Single-residue changes in a helical minibinder against RNA pyrophosphohydrolase

The target is RNA pyrophosphohydrolase, a bacterial enzyme that trims the 5′ end of RNA; the chain used here may be one domain of it.
Target sequence: MSEHKGPTGAMVDPESLPYRPCVGLMVLNKAGLVWAGRRIVIPGDEMDGATQLWQMPQGGIDKGEDPAQAALRELYEETGMTSVSLLEEASDWINYDLPPHLMGLALKGKYRGQTQKWFAYRFEGDESEIAINPPPGGHTAEFDCWEWKPMADLPNLIVPFKRKVYEQVVATFRHLAA
The binder is a minibinder of 74 residues, built from three helices.
Starting binder sequence: PPLPSSEALFERAKDLYRRVLQPGNTRAELDEIEREVDELERQVAEDGEDSEELLYTLEIIEMTREKLREHRQQ

Backbone model:
Amino acid sequence: MSEHKGPTGAMVDPESLPYRPCVGLMVLNKAGLVWAGRRIVIPGDEMDGATQLWQMPQGGIDKGEDPAQAALRELYEETGMTSVSLLEEASDWINYDLPPHLMGLALKGKYRGQTQKWFAYRFEGDESEIAINPPPGGHTAEFDCWEWKPMADLPNLIVPFKRKVYEQVVATFRHLAA
Amino acid sequence: PPLPSSEALFERAKDLYRRVLQPGNTRAELDEIEREVDELERQVAEDGEDSEELLYTLEIIEMTREKLREHRQQ
């Protein structure tokens, strides 16, 4: 069994590290399509469509913050959306590990990976409410454009090591698209 | 020298990814990209904050490494 040297020089079992708590948000329109933002990786020009990364909004839960409050905060900070109604809160948290060579090294060696609580919302507002580049409040832009996309497409549009997480999210919420 | 900001690391990761996607990279150019990716990953791991931006930077690094592996298998 391999052992890792932690930031303090002590040996750390990577499987003993905690997960970083996060929220994820699936926002559906009236047609049952899902909001996705294109992450700012290659500005302007796309050389290979398969390399575009489309992501649903997500972010960390602040210390002491309720997950439902974190979800609405992250949604606003990344997209400007406030005119949403809750459809469903997933009952389970979804874990994903950092790549094995980064456990105990990345993020000051604090985390094994992320754990995500997912919320599904219906967008009730006017699309002019959506603001991503720049987002409201001086927050750093994460996306350079957005689209409503079929839910089933999303696992193939996210970075590959998050694909299994997105498959689980789709399985949880696919009944909402009907 | 002072450690780069999380924003500078993120911009560097995007630059490296853009470079690995360019058609016609020579083996020497791919080797240089890999060396720069190794250095960038070390900087992120050594001085990285617990932030969404640095997590995104690590994701872009992994995407770049995947493209490098694809080139070596051709």

The structures and all effects on binding are computed, read from a structure prediction model's scoring of the interface, and nothing here is measured. The site on the target combines several surfaces. One is a nonpolar loop, Ile40 to Pro43. Another is a greasy patch around Leu98, Pro99, Leu102, Leu107 and Phe161. Charged residues lie among them, notably Arg20, Arg39, Lys108 and Lys162. In the starting design, helix 1 of the binder meets the 40–43 loop through Lys14 and Tyr17, and helix 2 reaches target His101 and Leu102 through Glu41. Helix 3 supplies most of the contacts, among them Glu52, Leu55, Tyr56, Leu58, Glu59, Glu62 and Met63. Each step below changes one binder residue and is compared with the incumbent, the best design so far.

The first step is Glu53→Gln, on helix 3 of the binder, and predicted binding is unchanged; the incumbent stays. Glu53 has no lasting contact with the target, and neither does the glutamine that replaces it. Removing a negative charge here probably matters little because nothing on the target depends on it.

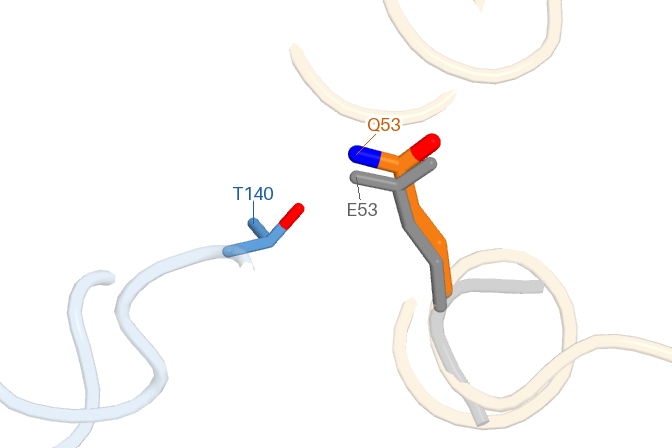
Close-up of Glu53→Gln, with the old side chain in gray, the new one in orange and target Thr140 in blue. The close-ups each come from a single predicted structure, whose polar contacts are dashed; the discussion ignores those that don't recur across predictions.

Glu59→Asn, further along helix 3, is predicted to be damaging, and the incumbent is kept. Glu59 lies against target Phe161 and Lys162 and forms a salt bridge with the lysine. For the asparagine variant the model finds no dependable placement, so there are no new contacts to read. A likely reason is the lost charge: asparagine is neutral and cannot pair with Lys162 as glutamate does.

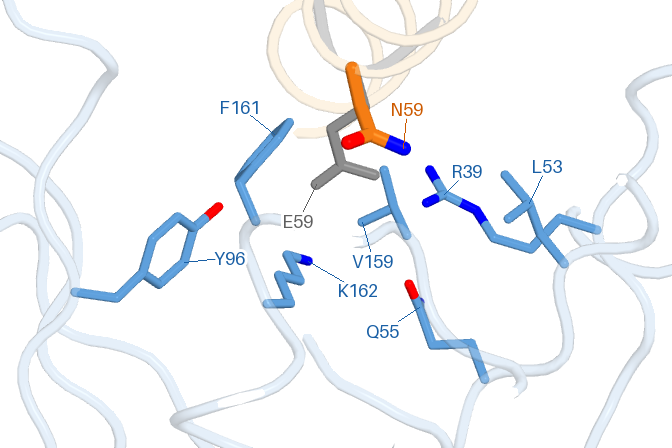
Close-up of Glu59→Asn, laid onto the earlier design's pose, with target Arg39, Leu53, Gln55, Tyr96, Val159, Phe161 and Lys162.

With Glu62→Arg, predicted affinity falls and the incumbent remains in place. In the incumbent, binder Glu62 rests on target Phe161, near the end of the helix 3 contact surface. The arginine variant again yields no trustworthy pose. The change reverses the charge at this position, and a positive side chain may be poorly suited to a surface that already has Lys162 beside Phe161.

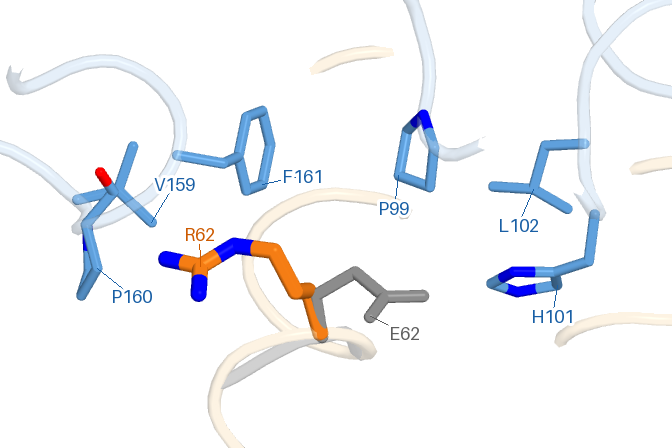
Close-up of Glu62→Arg, laid onto the earlier design's pose, with target Pro99, His101, Leu102, Val159, Pro160 and Phe161.

Lys67→Gln, beyond the main contacts of helix 3, is predicted to be tolerated, without gain, so the incumbent stands. Neither the lysine nor the glutamine holds a steady contact with the target. Elsewhere, binder Asp50 no longer packs against target Arg20, a loss that leaves the prediction where it was. The position appears to lie outside the working interface.

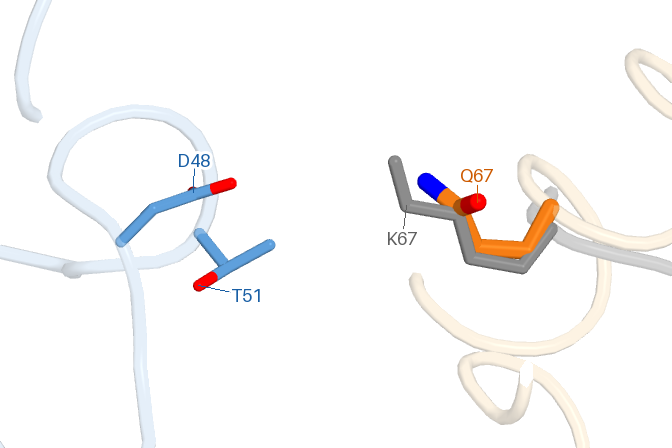
Close-up of Lys67→Gln, with target Asp48 and Thr51.

Lys14→Met moves the attention to helix 1, and here predicted binding is reduced; the incumbent is retained. Lys14 packs on target Val41, and the model does not place the methionine variant with any confidence. The contacts do not explain this result, since methionine is nonpolar and might have been expected to suit a valine.

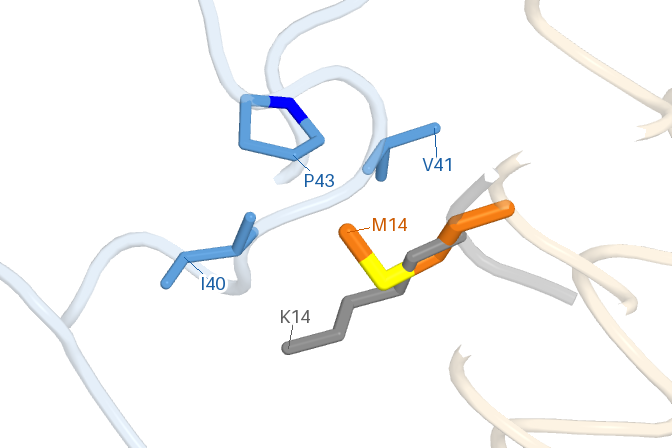
Close-up of Lys14→Met, with target Ile40, Val41 and Pro43.

Arg18→His, also on helix 1, leaves predicted affinity level with the incumbent, which is not replaced. The arginine only grazes target Ile42. The histidine packs on Ile42 and adds a hydrogen bond to target Glu46, yet these contacts bring no predicted benefit. Arginine, being positively charged, may already suit the neighbourhood of Glu46 well enough.

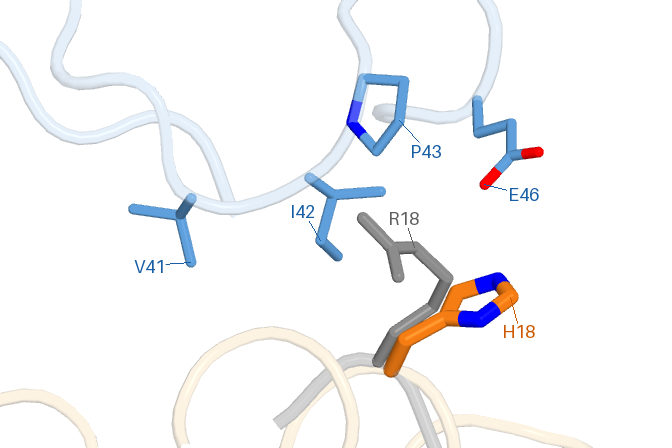
Close-up of Arg18→His, with target Val41, Ile42, Pro43 and Glu46.

Leu55→Glu, in the middle of helix 3, is predicted to be damaging, and the incumbent carries on unchanged. Leu55 packs on target Arg20, Leu107 and Gln114, whereas the glutamate variant has no reliable pose. Arg20 could in principle attract a negative charge, but a charged side chain is probably a poor exchange for nonpolar packing beside Leu107.

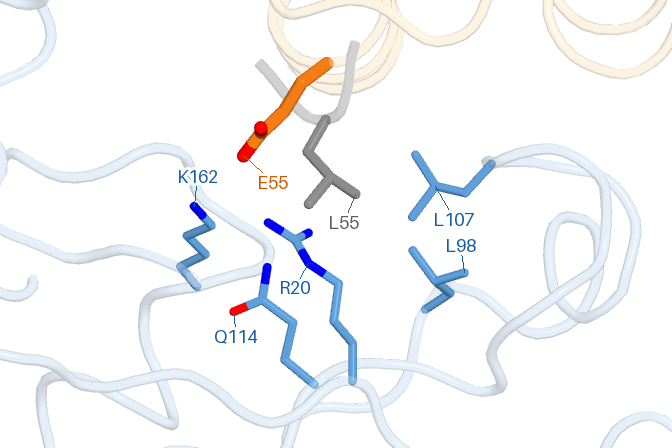
Close-up of Leu55→Glu, with target Arg20, Leu98, Leu107, Gln114 and Lys162.

For Glu52→Val, near the start of helix 3, predicted binding is reduced, so the incumbent holds. Glu52 does several jobs at once: it forms a salt bridge with target Arg20, packs on Gly59, and hydrogen-bonds to the backbone of Gly60. No credible pose emerges for the valine variant. Valine can offer neither the charge nor the side-chain hydrogen bond, which plausibly accounts for the fall.

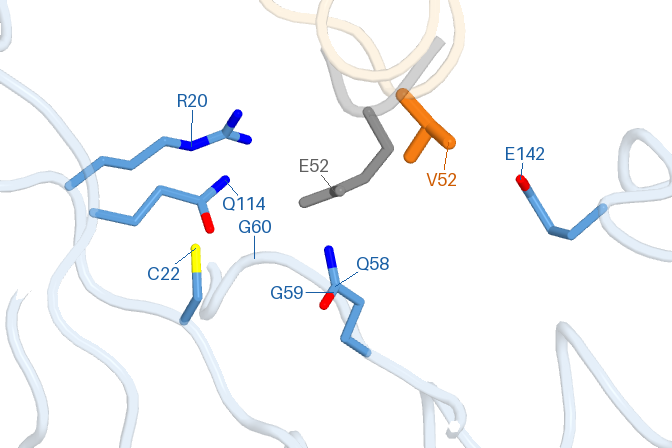
Close-up of Glu52→Val, with target Arg20, Cys22, Gln58, Gly59, Gly60, Gln114 and Glu142.

Glu62→Asn returns to the position where arginine was tried, and this time predicted affinity neither rises nor falls; the incumbent stays. The asparagine leaves Phe161 and makes only slight contact with target His101, while the whole binder shifts. Binder Glu52 exchanges its salt bridge with Arg20 for one with Lys162 and gains a hydrogen bond to Gln114, and Tyr56 now packs on Ile40. In return, Lys14 loses Val41 and Glu41 loses its hydrogen bond to His101. These gains and losses may roughly cancel.

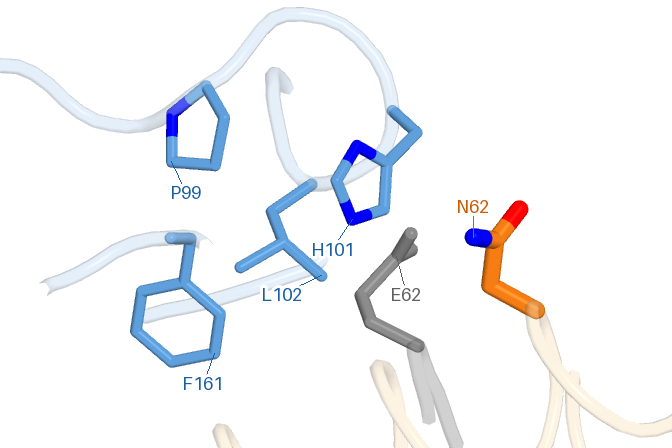
Close-up of Glu62→Asn, with target Pro99, His101, Leu102 and Phe161.

Ala45→Asp, on helix 2, is predicted to be tolerated and no more, and the incumbent is kept. The alanine lightly touches target Leu105 and Ala106; the aspartate packs on Leu105. Around it, binder Phe10 gains Ile40, Lys14 moves from Val41 to Ile42, and Met63 loses Val159. Glu52 gives up its hydrogen bond to the backbone of Gly60 and makes one to Gln114. With contacts both won and lost, no single one explains the even result.

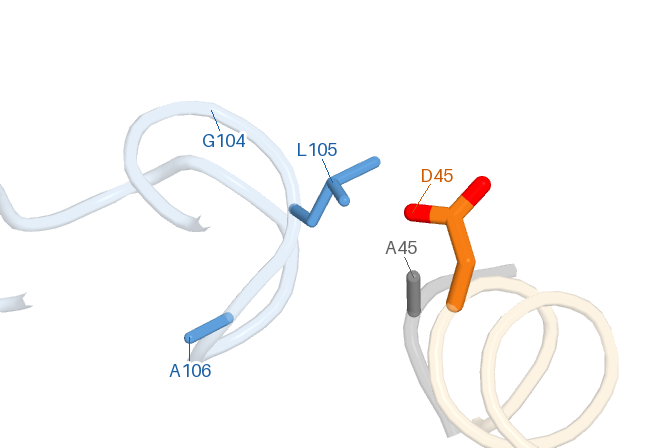
Close-up of Ala45→Asp, with target Gly104, Leu105 and Ala106.

Leu55→Trp revisits the centre of helix 3 and is predicted to be advantageous, so this variant becomes the incumbent. The tryptophan keeps the leucine's contacts with target Arg20, Leu107 and Gln114 and adds Leu98, Tyr111 and Gly113. Nearby, binder Leu54 now packs on Leu107, and the backbones of binder Ala45 and target Lys108 form a hydrogen bond. The large aromatic side chain probably helps by covering more of this partly nonpolar surface.

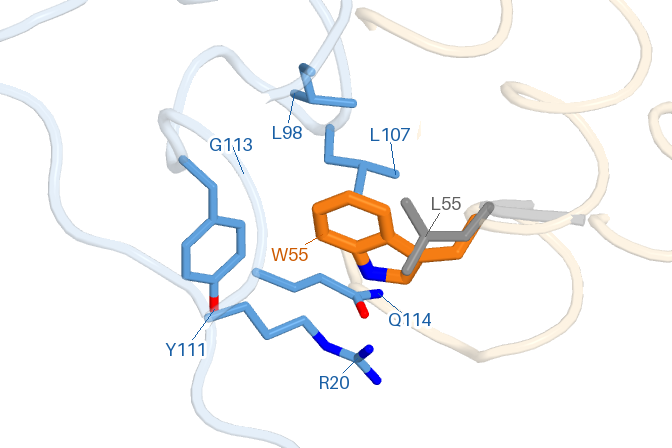
Close-up of Leu55→Trp, with target Arg20, Leu98, Leu107, Tyr111, Gly113 and Gln114.

Leu58→Val is made on the tryptophan-bearing incumbent, and predicted binding is unchanged; the valine is not carried forward. Leu58 lightly touches target Leu98, Leu102, Ala106 and Leu107, while valine packs on Leu102 alone. Binder Glu62 also gains a hydrogen bond to His101. Both side chains are nonpolar, which may be what this position chiefly requires.

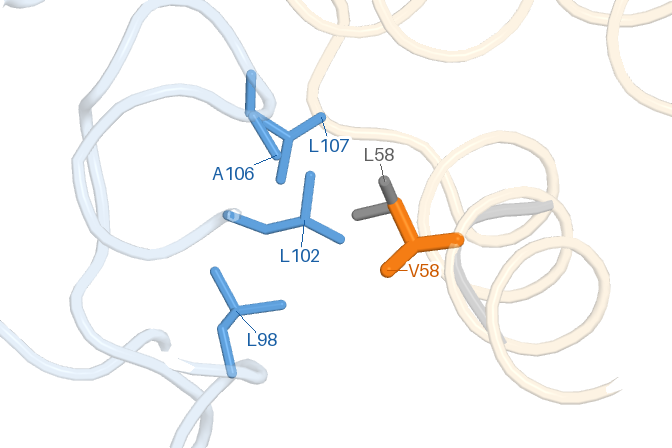
Close-up of Leu58→Val, with target Leu98, Leu102, Ala106 and Leu107.

With Glu62→Ile, predicted affinity rises, and the isoleucine joins Trp55 in a new incumbent. Where the glutamate packs on target Phe161 only, the isoleucine packs on Pro99, Leu102 and Phe161. These are nonpolar neighbours, and a nonpolar side chain likely suits them better than a charged or polar one.

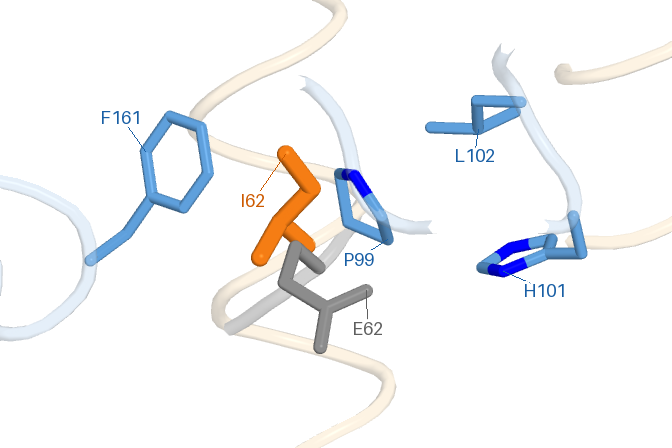
Close-up of Glu62→Ile, with target Pro99, His101, Leu102 and Phe161.

Ile60→Asn, on the same helix, improves predicted binding, and it too is carried forward, alongside Trp55 and Ile62. The isoleucine scarcely meets target Val41, whereas the asparagine side chain hydrogen-bonds to that residue's backbone. Binder Lys14 also gains packing on Ile40 and Glu53 a hydrogen bond to Thr140, while Glu59 loses a salt bridge with Arg39. The new polar side chain probably helps by satisfying the loop's backbone.

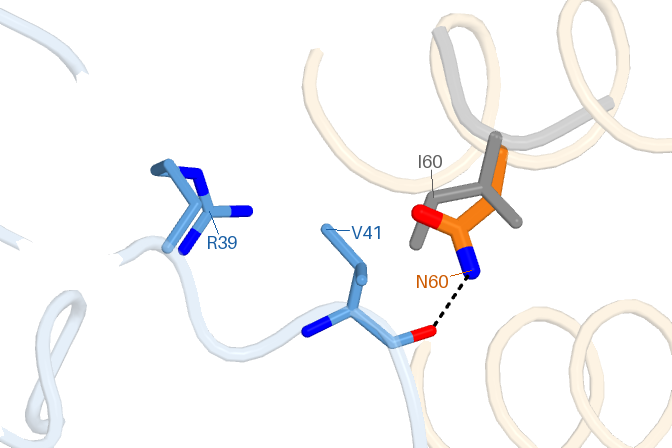
Close-up of Ile60→Asn, with target Arg39 and Val41.

Glu46→Asn, on helix 2 of the binder, makes no predicted difference, and the incumbent is left as it is. Both the glutamate and the asparagine come only lightly near target Lys108. Binder Leu21 gains packing on Thr51, without visible effect on the prediction. So slight a contact probably contributes little, whichever side chain makes it.

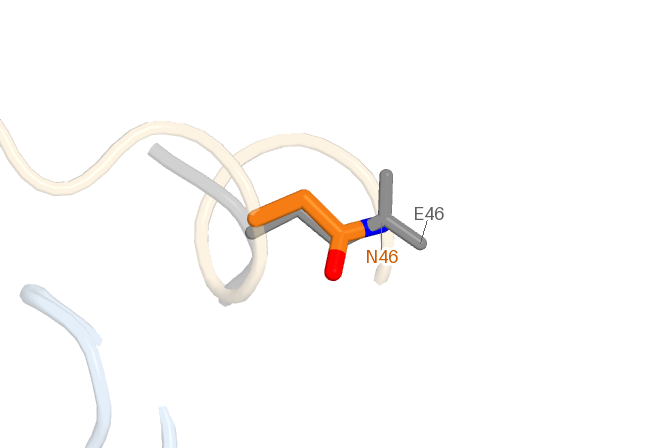
Close-up of Glu46→Asn, where no target residue is close enough to be drawn.

The best design therefore carries Leu55→Trp, Glu62→Ile and Ile60→Asn, and its predicted binding is far better than that of the starting design, with a confidently modelled interface.
Final binder sequence: PPLPSSEALFERAKDLYRRVLQPGNTRAELDEIEREVDELERQVAEDGEDSEELWYTLENIIMTREKLREHRQQ

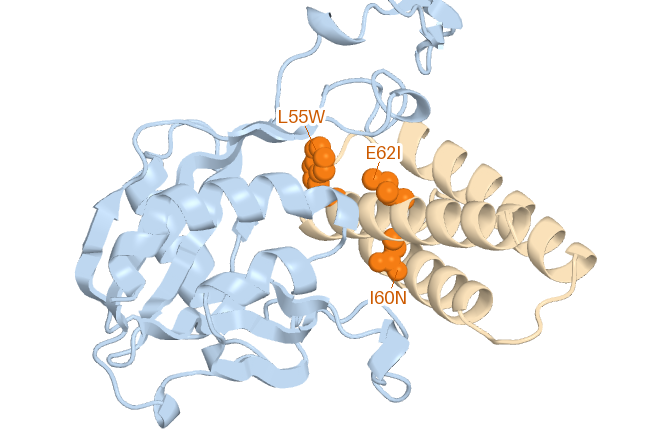
The whole final complex, with the target in pale blue, the binder in pale orange and the side chains that differ from the start as orange spheres.

Taken together, the predictions favor a binder whose third helix carries most of the interface. Position 55 wants a large nonpolar side chain, ideally aromatic, against target Arg20, Leu98, Leu107 and Tyr111; a negative charge there is best avoided. Position 62 favors a nonpolar residue facing Pro99, Leu102 and Phe161: asparagine is no better than the original glutamate, and arginine is worse. Position 58 accepts either leucine or valine. Positions 52 and 59 appear to need their glutamates, which pair with Arg20 and Lys162, although only one replacement is tested at each. At position 60, a small polar side chain able to reach the backbone of Val41 is preferred to isoleucine. On helix 1, Lys14 is better kept than replaced by methionine, for reasons that remain unclear, while position 18 tolerates arginine or histidine beside Ile42 and Glu46. Positions 45, 46, 53 and 67 tolerate the changes tried and offer little predicted gain from them. The broader lesson is to match greasy surface with greasy side chains, keep acidic residues where the target is basic, and not to assume that an added contact will by itself improve predicted binding.